The starting design is a 93-residue helical minibinder that lays its second and third helices against a type II toxin-antitoxin system HicB family antitoxin from a Candidatus Woesearchaeota archaeon.

Starting design: MTLYERAREIADAALEELEERLSRDPSGEEDPGEAGLSRGALLQLLQQLVQVYGVILAQAADAGEDPEEVERMREDYKYLQEKVKEAIEALDQ

Target: MKRNANYESENLVLSVPFIVKKTKKSYIAECLDLNIVTQGRTLKEAKENITEAINLHMKSASKLGILDNELEKLGVVRKKNKLEIPDSEIVRAPIRIPIS

A model of the two together, with the target as the first chain:
Amino acid sequence: MKRNANYESENLVLSVPFIVKKTKKSYIAECLDLNIVTQGRTLKEAKENITEAINLHMKSASKLGILDNELEKLGVVRKKNKLEIPDSEIVRAPIRIPIS
Amino acid sequence: MTLYERAREIADAALEELEERLSRDPSGEEDPGEAGLSRGALLQLLQQLVQVYGVILAQAADAGEDPEEVERMREDYKYLQEKVKEAIEALDQ
Repeated sequence: MKRNANYESENLVLSVPFIVKKTKKSYIAECLDLNIVTQGRTLKEAKENITEAINLHMKSASKLGILDNELEKLGVVRKKNKLEIPDSEIVRAPIRIPIS
Repeated sequence: MTLYERAREIADAALEELEERLSRDPSGEEDPGEAGLSRGALLQLLQQLVQVYGVILAQAADAGEDPEEVERMREDYKYLQEKVKEAIEALDQ
């Protein structure tokens, strides 16, 4: 029943939230947890660019020996050599705003 | 000098220094000295500068600047992104 962890061969797949906002002629994508900002000419390009920037950020953090610090910004903590993923949800909620 | 030109100049200098250090000291064990940045700090700075460059590019496009100039900026942005990727891969050494 016991599981062996192979940290050297194990890949973590993590769902990382980001937002994309339209400007006049561009799209700006932000991952607020990591303070990463990118851009694209289209929604698709902006999504691809922020995804790549997040991947590169985490890859460099791993190679520089600071991965756990950056994972903590995403709510991921290491306990007893296991990574615990946050139980969180991204929601949109309607609000009522007086405009007159 | 425009904000774009200044940002590119700083990014080029950081990239050059990082590439030189990766060639000379692949392990990263060399102490950068009193006035220098570590290899990791240089890489993080470069990543941040590329992000700033992307924002400047988007602002230039929004402002309706010369389409040929905006396209040159976009090509520079893609080039810098690739150099960041190469630098990160070199850290395996």

All structures here are models, and every statement about binding is a prediction drawn from a modeled interface, not a measurement.

Helix 2 crosses the target's strands, with Val55 against target Val37 and Leu57 against target Gln39. Helix 3 follows a helical stretch of the target, where Ile88 supplies hydrophobic contact and Lys85, Glu89 and the nearby Asp92 form salt bridges. Residues are the binder's unless marked as the target's.

The first mutant has proline in place of Glu71, methionine in place of Arg74 and glutamate in place of Ile88. Glu71 grazes target Arg41, Arg74 leans on it, and Ile88 rests on target Leu56, Lys59 and Ser60. Computed binding goes down sharply, and the binder cannot be placed reliably. Proline in a helix and charge on a hydrophobic contact are both plausible causes.

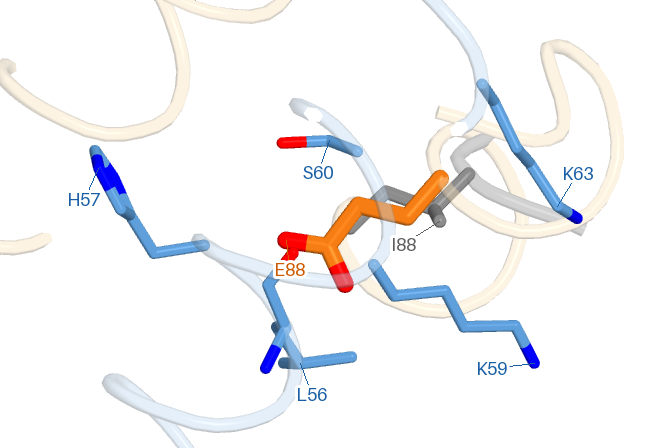
Glutamate (orange) in place of Ile88 (gray), overlaid on the earlier pose near target Leu56, Lys59 and Ser60 (blue). In every panel, a dashed line is a polar contact in that particular model; the description keeps to bonds found in a majority of the models.

Serine in place of Val55 alters the contact with target Val37. Predicted binding is reduced, and the pose is uncertain. Losing a hydrophobic contact may be costly in this starting arrangement.

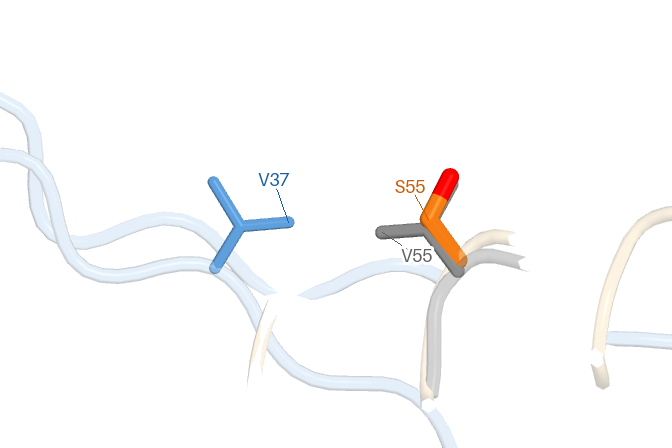
Serine in place of Val55, overlaid on the earlier pose beside target Val37.

Next come phenylalanine in place of Leu57 and serine in place of Arg74, whose original side chains lie against target Gln39 and Arg41, respectively. The pair is predicted to impair binding severely. No dependable pose emerges; the ring may be too bulky, or serine too short.

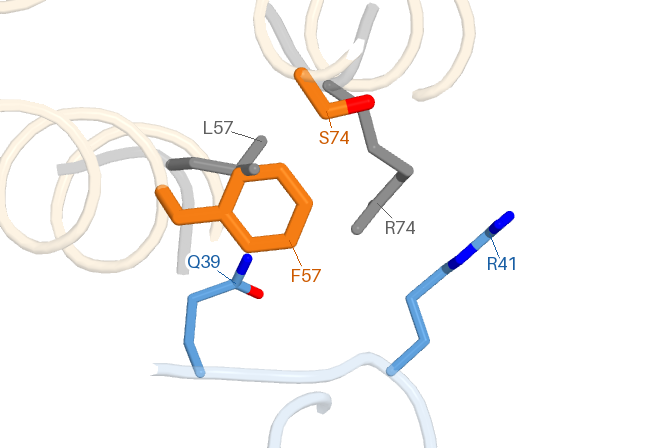
Phenylalanine in place of Leu57 and serine in place of Arg74, overlaid on the earlier pose with target Gln39 and Arg41.

Aspartate in place of Glu71 shortens the side chain grazing target Arg41, while valine in place of Glu89 replaces the salt-bridge partner of target Lys59 and Lys63. This is computed to be highly unfavorable. The pose is unresolved, but valine's inability to pair with lysines is a likely contributor.

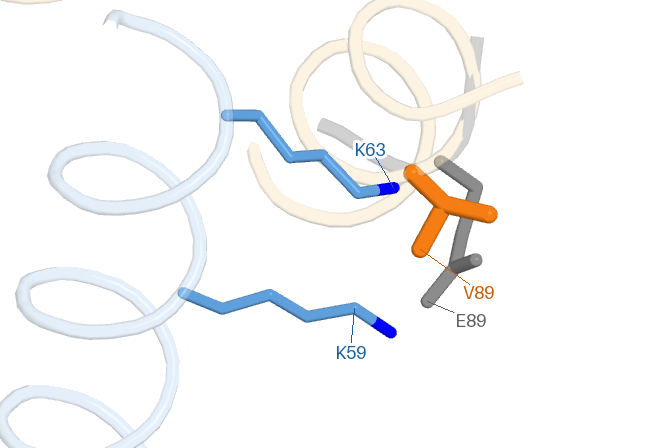
Valine in place of Glu89, overlaid on the earlier pose with target Lys59 and Lys63.

Another mutant combines aspartate in place of Leu37, arginine in place of Gln44 and serine in place of Val55. Leu37 has no consistent partner, Gln44 brushes target Ile66, and Val55 meets target Val37. Predicted binding is improved, and this becomes the running best. Arg44 now rests on target Leu64, Leu43 settles against target Ser60 and Leu64, and Gln47 also lies against that serine. Asp37 has no regular contact, Ser55 only grazes target Val37, and packing against target Ile36, Gln39 and Lys24 loosens. The binder seems to lean toward the target's helical surface, perhaps explaining why serine is accommodated here though unfavorable alone. No single substitution can take the credit.

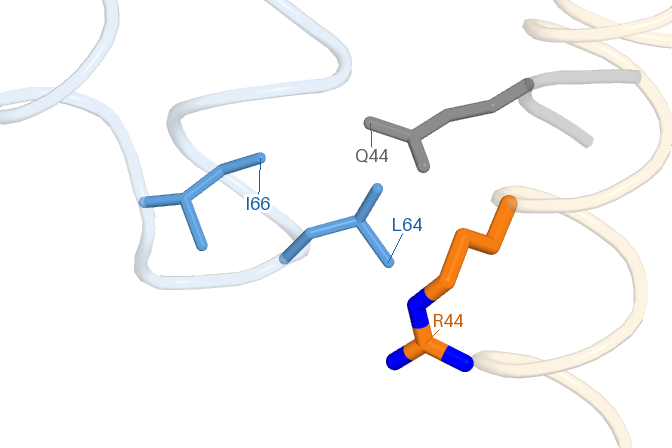
Arginine in place of Gln44, with target Leu64 and Ile66.

On this background, lysine in place of Gln81 changes a residue lying against target Leu56. Computed binding drops steeply, with no trustworthy pose. A charge probably sits poorly beside that leucine.

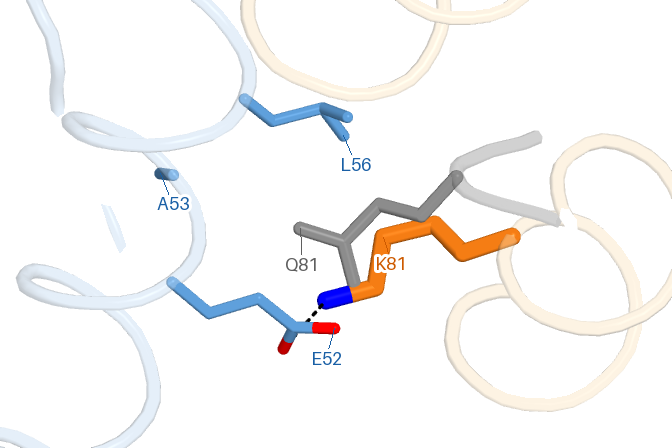
Lysine in place of Gln81, with target Glu52, Ala53 and Leu56.

Alanine in place of Leu43, which contacts target Ser60 and Leu64, comes with glutamate in place of Gln59, which has no regular partner. Together they are predicted to diminish binding greatly. The binder's placement is uncertain; lost leucine packing is the simplest explanation, though the added charge may matter.

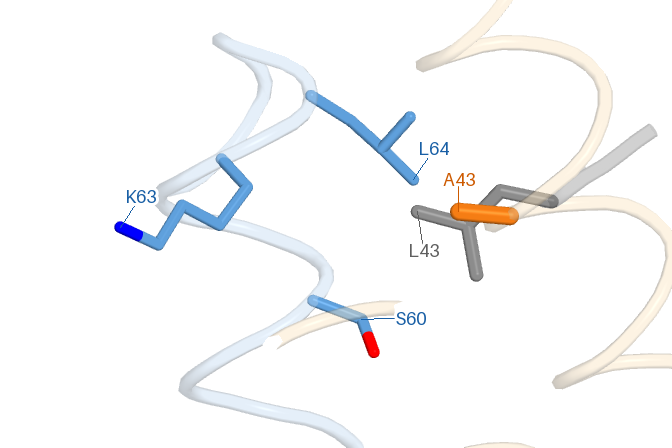
Alanine in place of Leu43, with target Ser60, Lys63 and Leu64.

Glutamine in place of Arg44 and valine in place of Ser55 restore two starting residues, where arginine meets target Leu64 and serine skims target Val37. Predicted binding is much reduced, and no clear pose forms. Only Asp37 remains of the earlier trio, so that gain apparently needs Arg44, Ser55 or both.

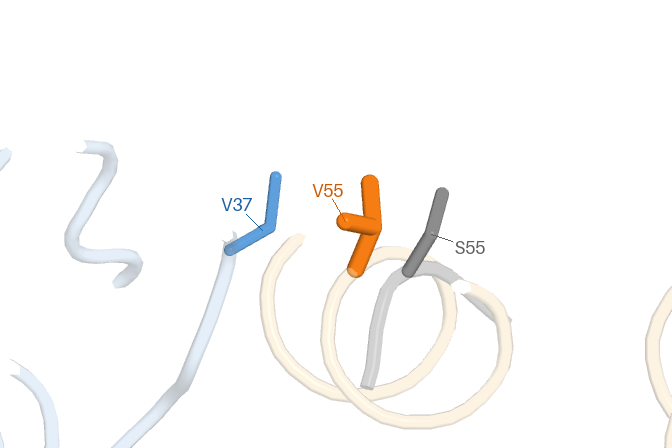
Valine in place of Ser55, overlaid on the earlier pose beside target Val37.

Asparagine in place of Asp62 neutralizes a side chain resting on target Thr23. Computed binding goes down markedly. Asn62 hardly reaches the threonine, and the negative charge may have suited this lysine-bearing target loop.

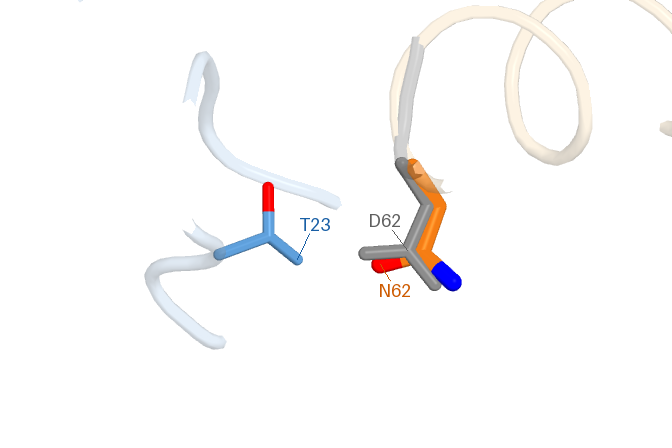
Asparagine in place of Asp62, with target Thr23.

The next mutant carries valine in place of Leu43, methionine in place of Leu57 and lysine in place of Gln81. The first of these sites touches target Ser60 and Leu64, the second target Gln39, and the third target Leu56. The set is computed to be strongly unfavorable, without a reliable pose. Lys81 could suffice to explain this, so the other two cannot be judged.

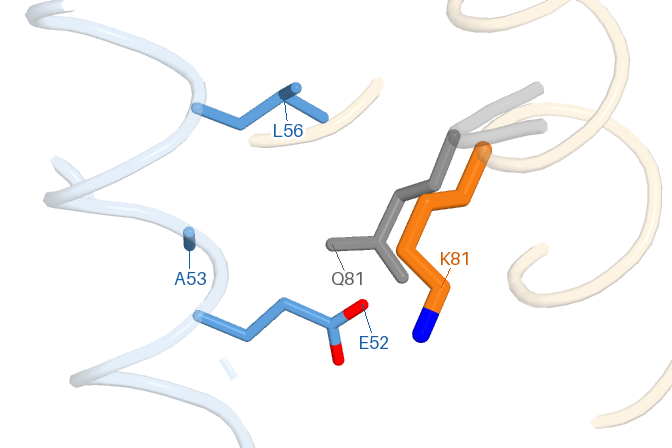
Lysine in place of Gln81, overlaid on the earlier pose with target Glu52, Ala53 and Leu56.

Arginine in place of Leu57 changes just that contact with target Gln39. It is predicted to impair binding heavily. The model finds no convincing placement, perhaps because a long, charged side chain fits poorly against the strands.

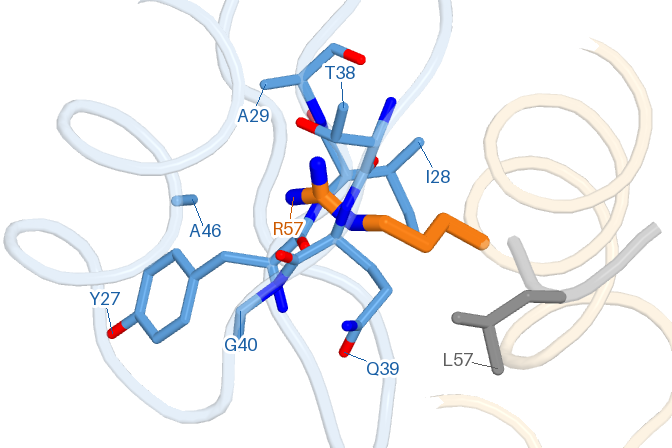
Arginine in place of Leu57, overlaid on the earlier pose near target Ile28, Thr38 and Gln39.

Methionine in place of Asp25, a loop residue without a steady partner, accompanies alanine in place of Gly40, which brushes target Leu64. Computed binding goes up, and both join the running best. Met25 stays unengaged and Ala40 still only brushes the leucine, so contacts do not explain the gain. Alanine may stabilize helix 2, being a better helix former than glycine.

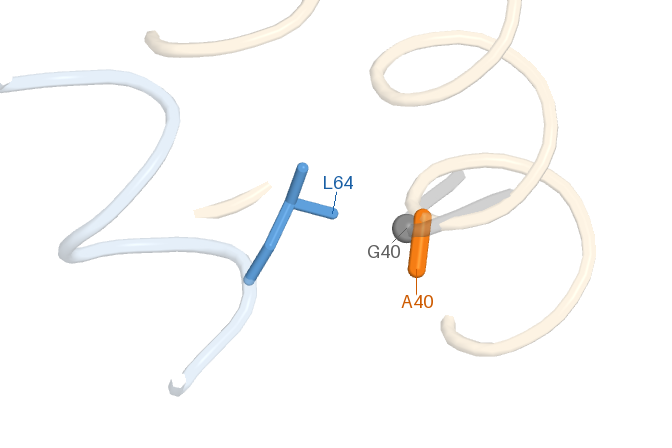
Alanine in place of Gly40 beside target Leu64, with the old binder overlaid on the new pose.

Serine in place of Gln51 is paired with glutamine in place of Leu91. In the running best, Gln51 hydrogen-bonds to the backbone of target Leu34 and Asn35, and Leu91 lightly touches target Lys63. Predicted binding is greatly reduced. The binder sits differently, with Ser51 against target Val37 and bonded to its backbone, and Gln91 against target Leu64. These contacts apparently do not compensate for leaving the previous arrangement.

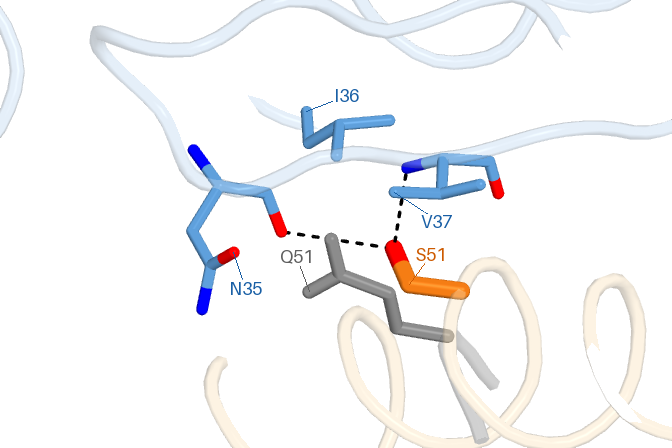
Serine in place of Gln51 near target Asn35, Ile36 and Val37, with the old binder overlaid on the new pose.

Then come methionine in place of Pro32, alanine in place of Gln51 and lysine in place of Ala63. Pro32 has no regular partner, Gln51 makes those backbone bonds, and Ala63 skims target Lys25. Computed binding falls a long way. None of the new residues holds a target contact, and lost hydrogen bonding at position 51 is one plausible cause.

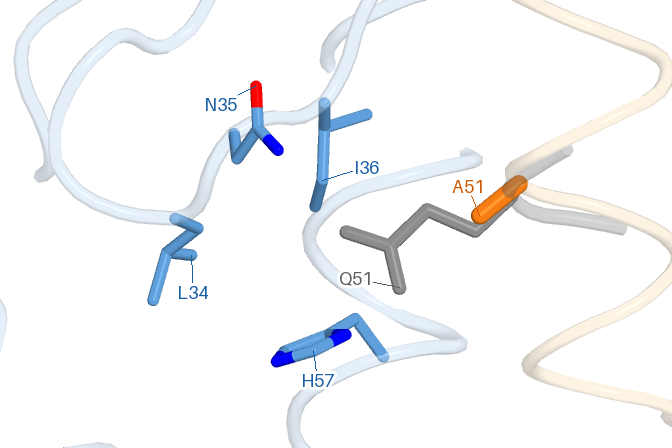
Alanine in place of Gln51, with target Leu34, Asn35, Ile36 and His57.

Asparagine in place of Gln51 keeps the amide that bonds to target Leu34 and Asn35, on a side chain one carbon shorter. This is predicted to boost binding and is carried forward. Asn51 hydrogen-bonds to target His57 instead, while Lys85 loses its packing against target Leu56. The shorter reach probably suits the histidine.

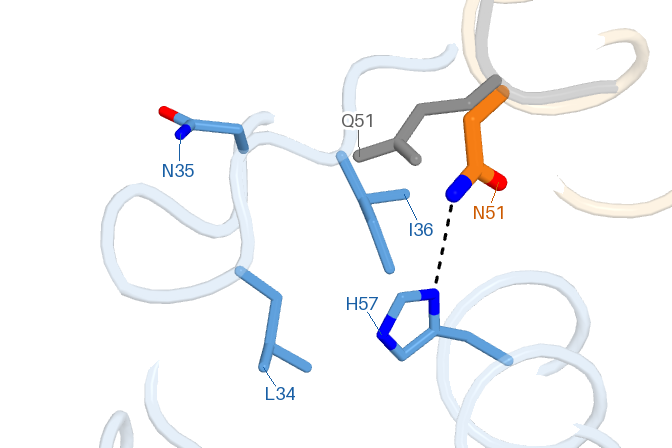
Asparagine in place of Gln51, with target Leu34, Asn35, Ile36 and His57.

Tyrosine in place of Asp62 and asparagine in place of Arg74 replace hydrogen-bond partners of target Thr23 and Gln39, respectively; Arg74 also lies against target Arg41. The mutant is computed to be very unfavorable. Tyr62 contacts target Thr23 and Ile28 and bonds to target Glu30, and new packing appears nearby. However, Asn74 scarcely reaches target Gln39, Ala61 leaves it, and Asn51 loses target His57. Those losses seem to outweigh the added contacts.

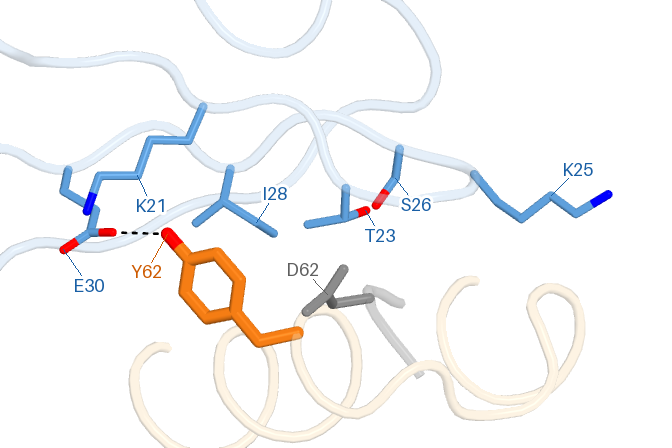
Tyrosine in place of Asp62, with target Thr23, Ile28 and Glu30.

Leucine in place of Ala41 enlarges a residue with no persistent target contact. Predicted binding is essentially unchanged, and the running best keeps alanine. Leucine finds no partner either, which likely explains the indifference.

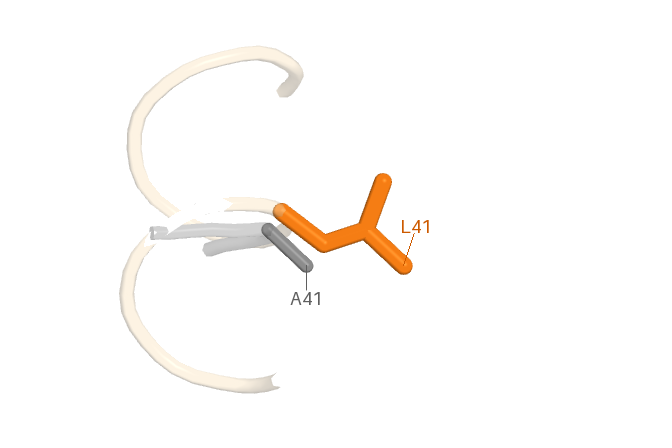
Leucine in place of Ala41, with no target residue close enough to show.

Glycine in place of Ala63, which skims target Lys25, comes with leucine in place of Arg74, which engages target Gln39 and Arg41. Computed binding goes down sharply, leaving the pose undetermined. Glycine may loosen the helix, and leucine cannot supply arginine's hydrogen bond.

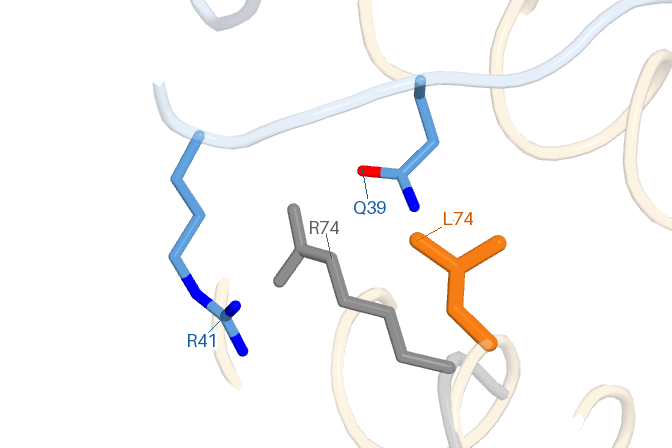
Leucine in place of Arg74, overlaid on the earlier pose with target Gln39 and Arg41.

The best design overall carries Met25, Asp37, Ala40, Arg44, Asn51 and Ser55. Its predicted binding is greatly improved over the start, and its interface is modeled with confidence.

Final design: MTLYERAREIADAALEELEERLSRMPSGEEDPGEAGDSRAALLRLLQQLVNVYGSILAQAADAGEDPEEVERMREDYKYLQEKVKEAIEALDQ

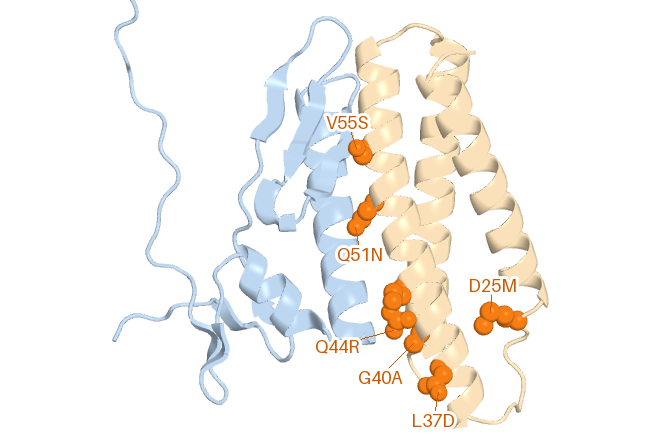
The final complex, with the target pale blue, the binder pale orange and the substituted side chains as orange spheres.

Along the target's helical surface, the predictions favor hydrophobic packing bordered by complementary charges. Leu43 and Arg44 cover target Leu64, uncharged Gln81 and Val84 cover target Leu56, and Ile88 lies against target Lys59 and Lys63. Lys78 and Lys85 pair with target Glu52, and Asp92 with target Lys63. A short amide at position 51 suits target His57.

Across the strands and loops, they favor leucine at 57 beside target Gln39 and aspartate at 62 beside target Thr23. Arg74 appears worth keeping despite the like charge of target Arg41, as does Glu89, although neither is ever substituted alone. The clearest things to avoid, by these predictions, are positive side chains at 57 or 81 and loss of the charge at 62.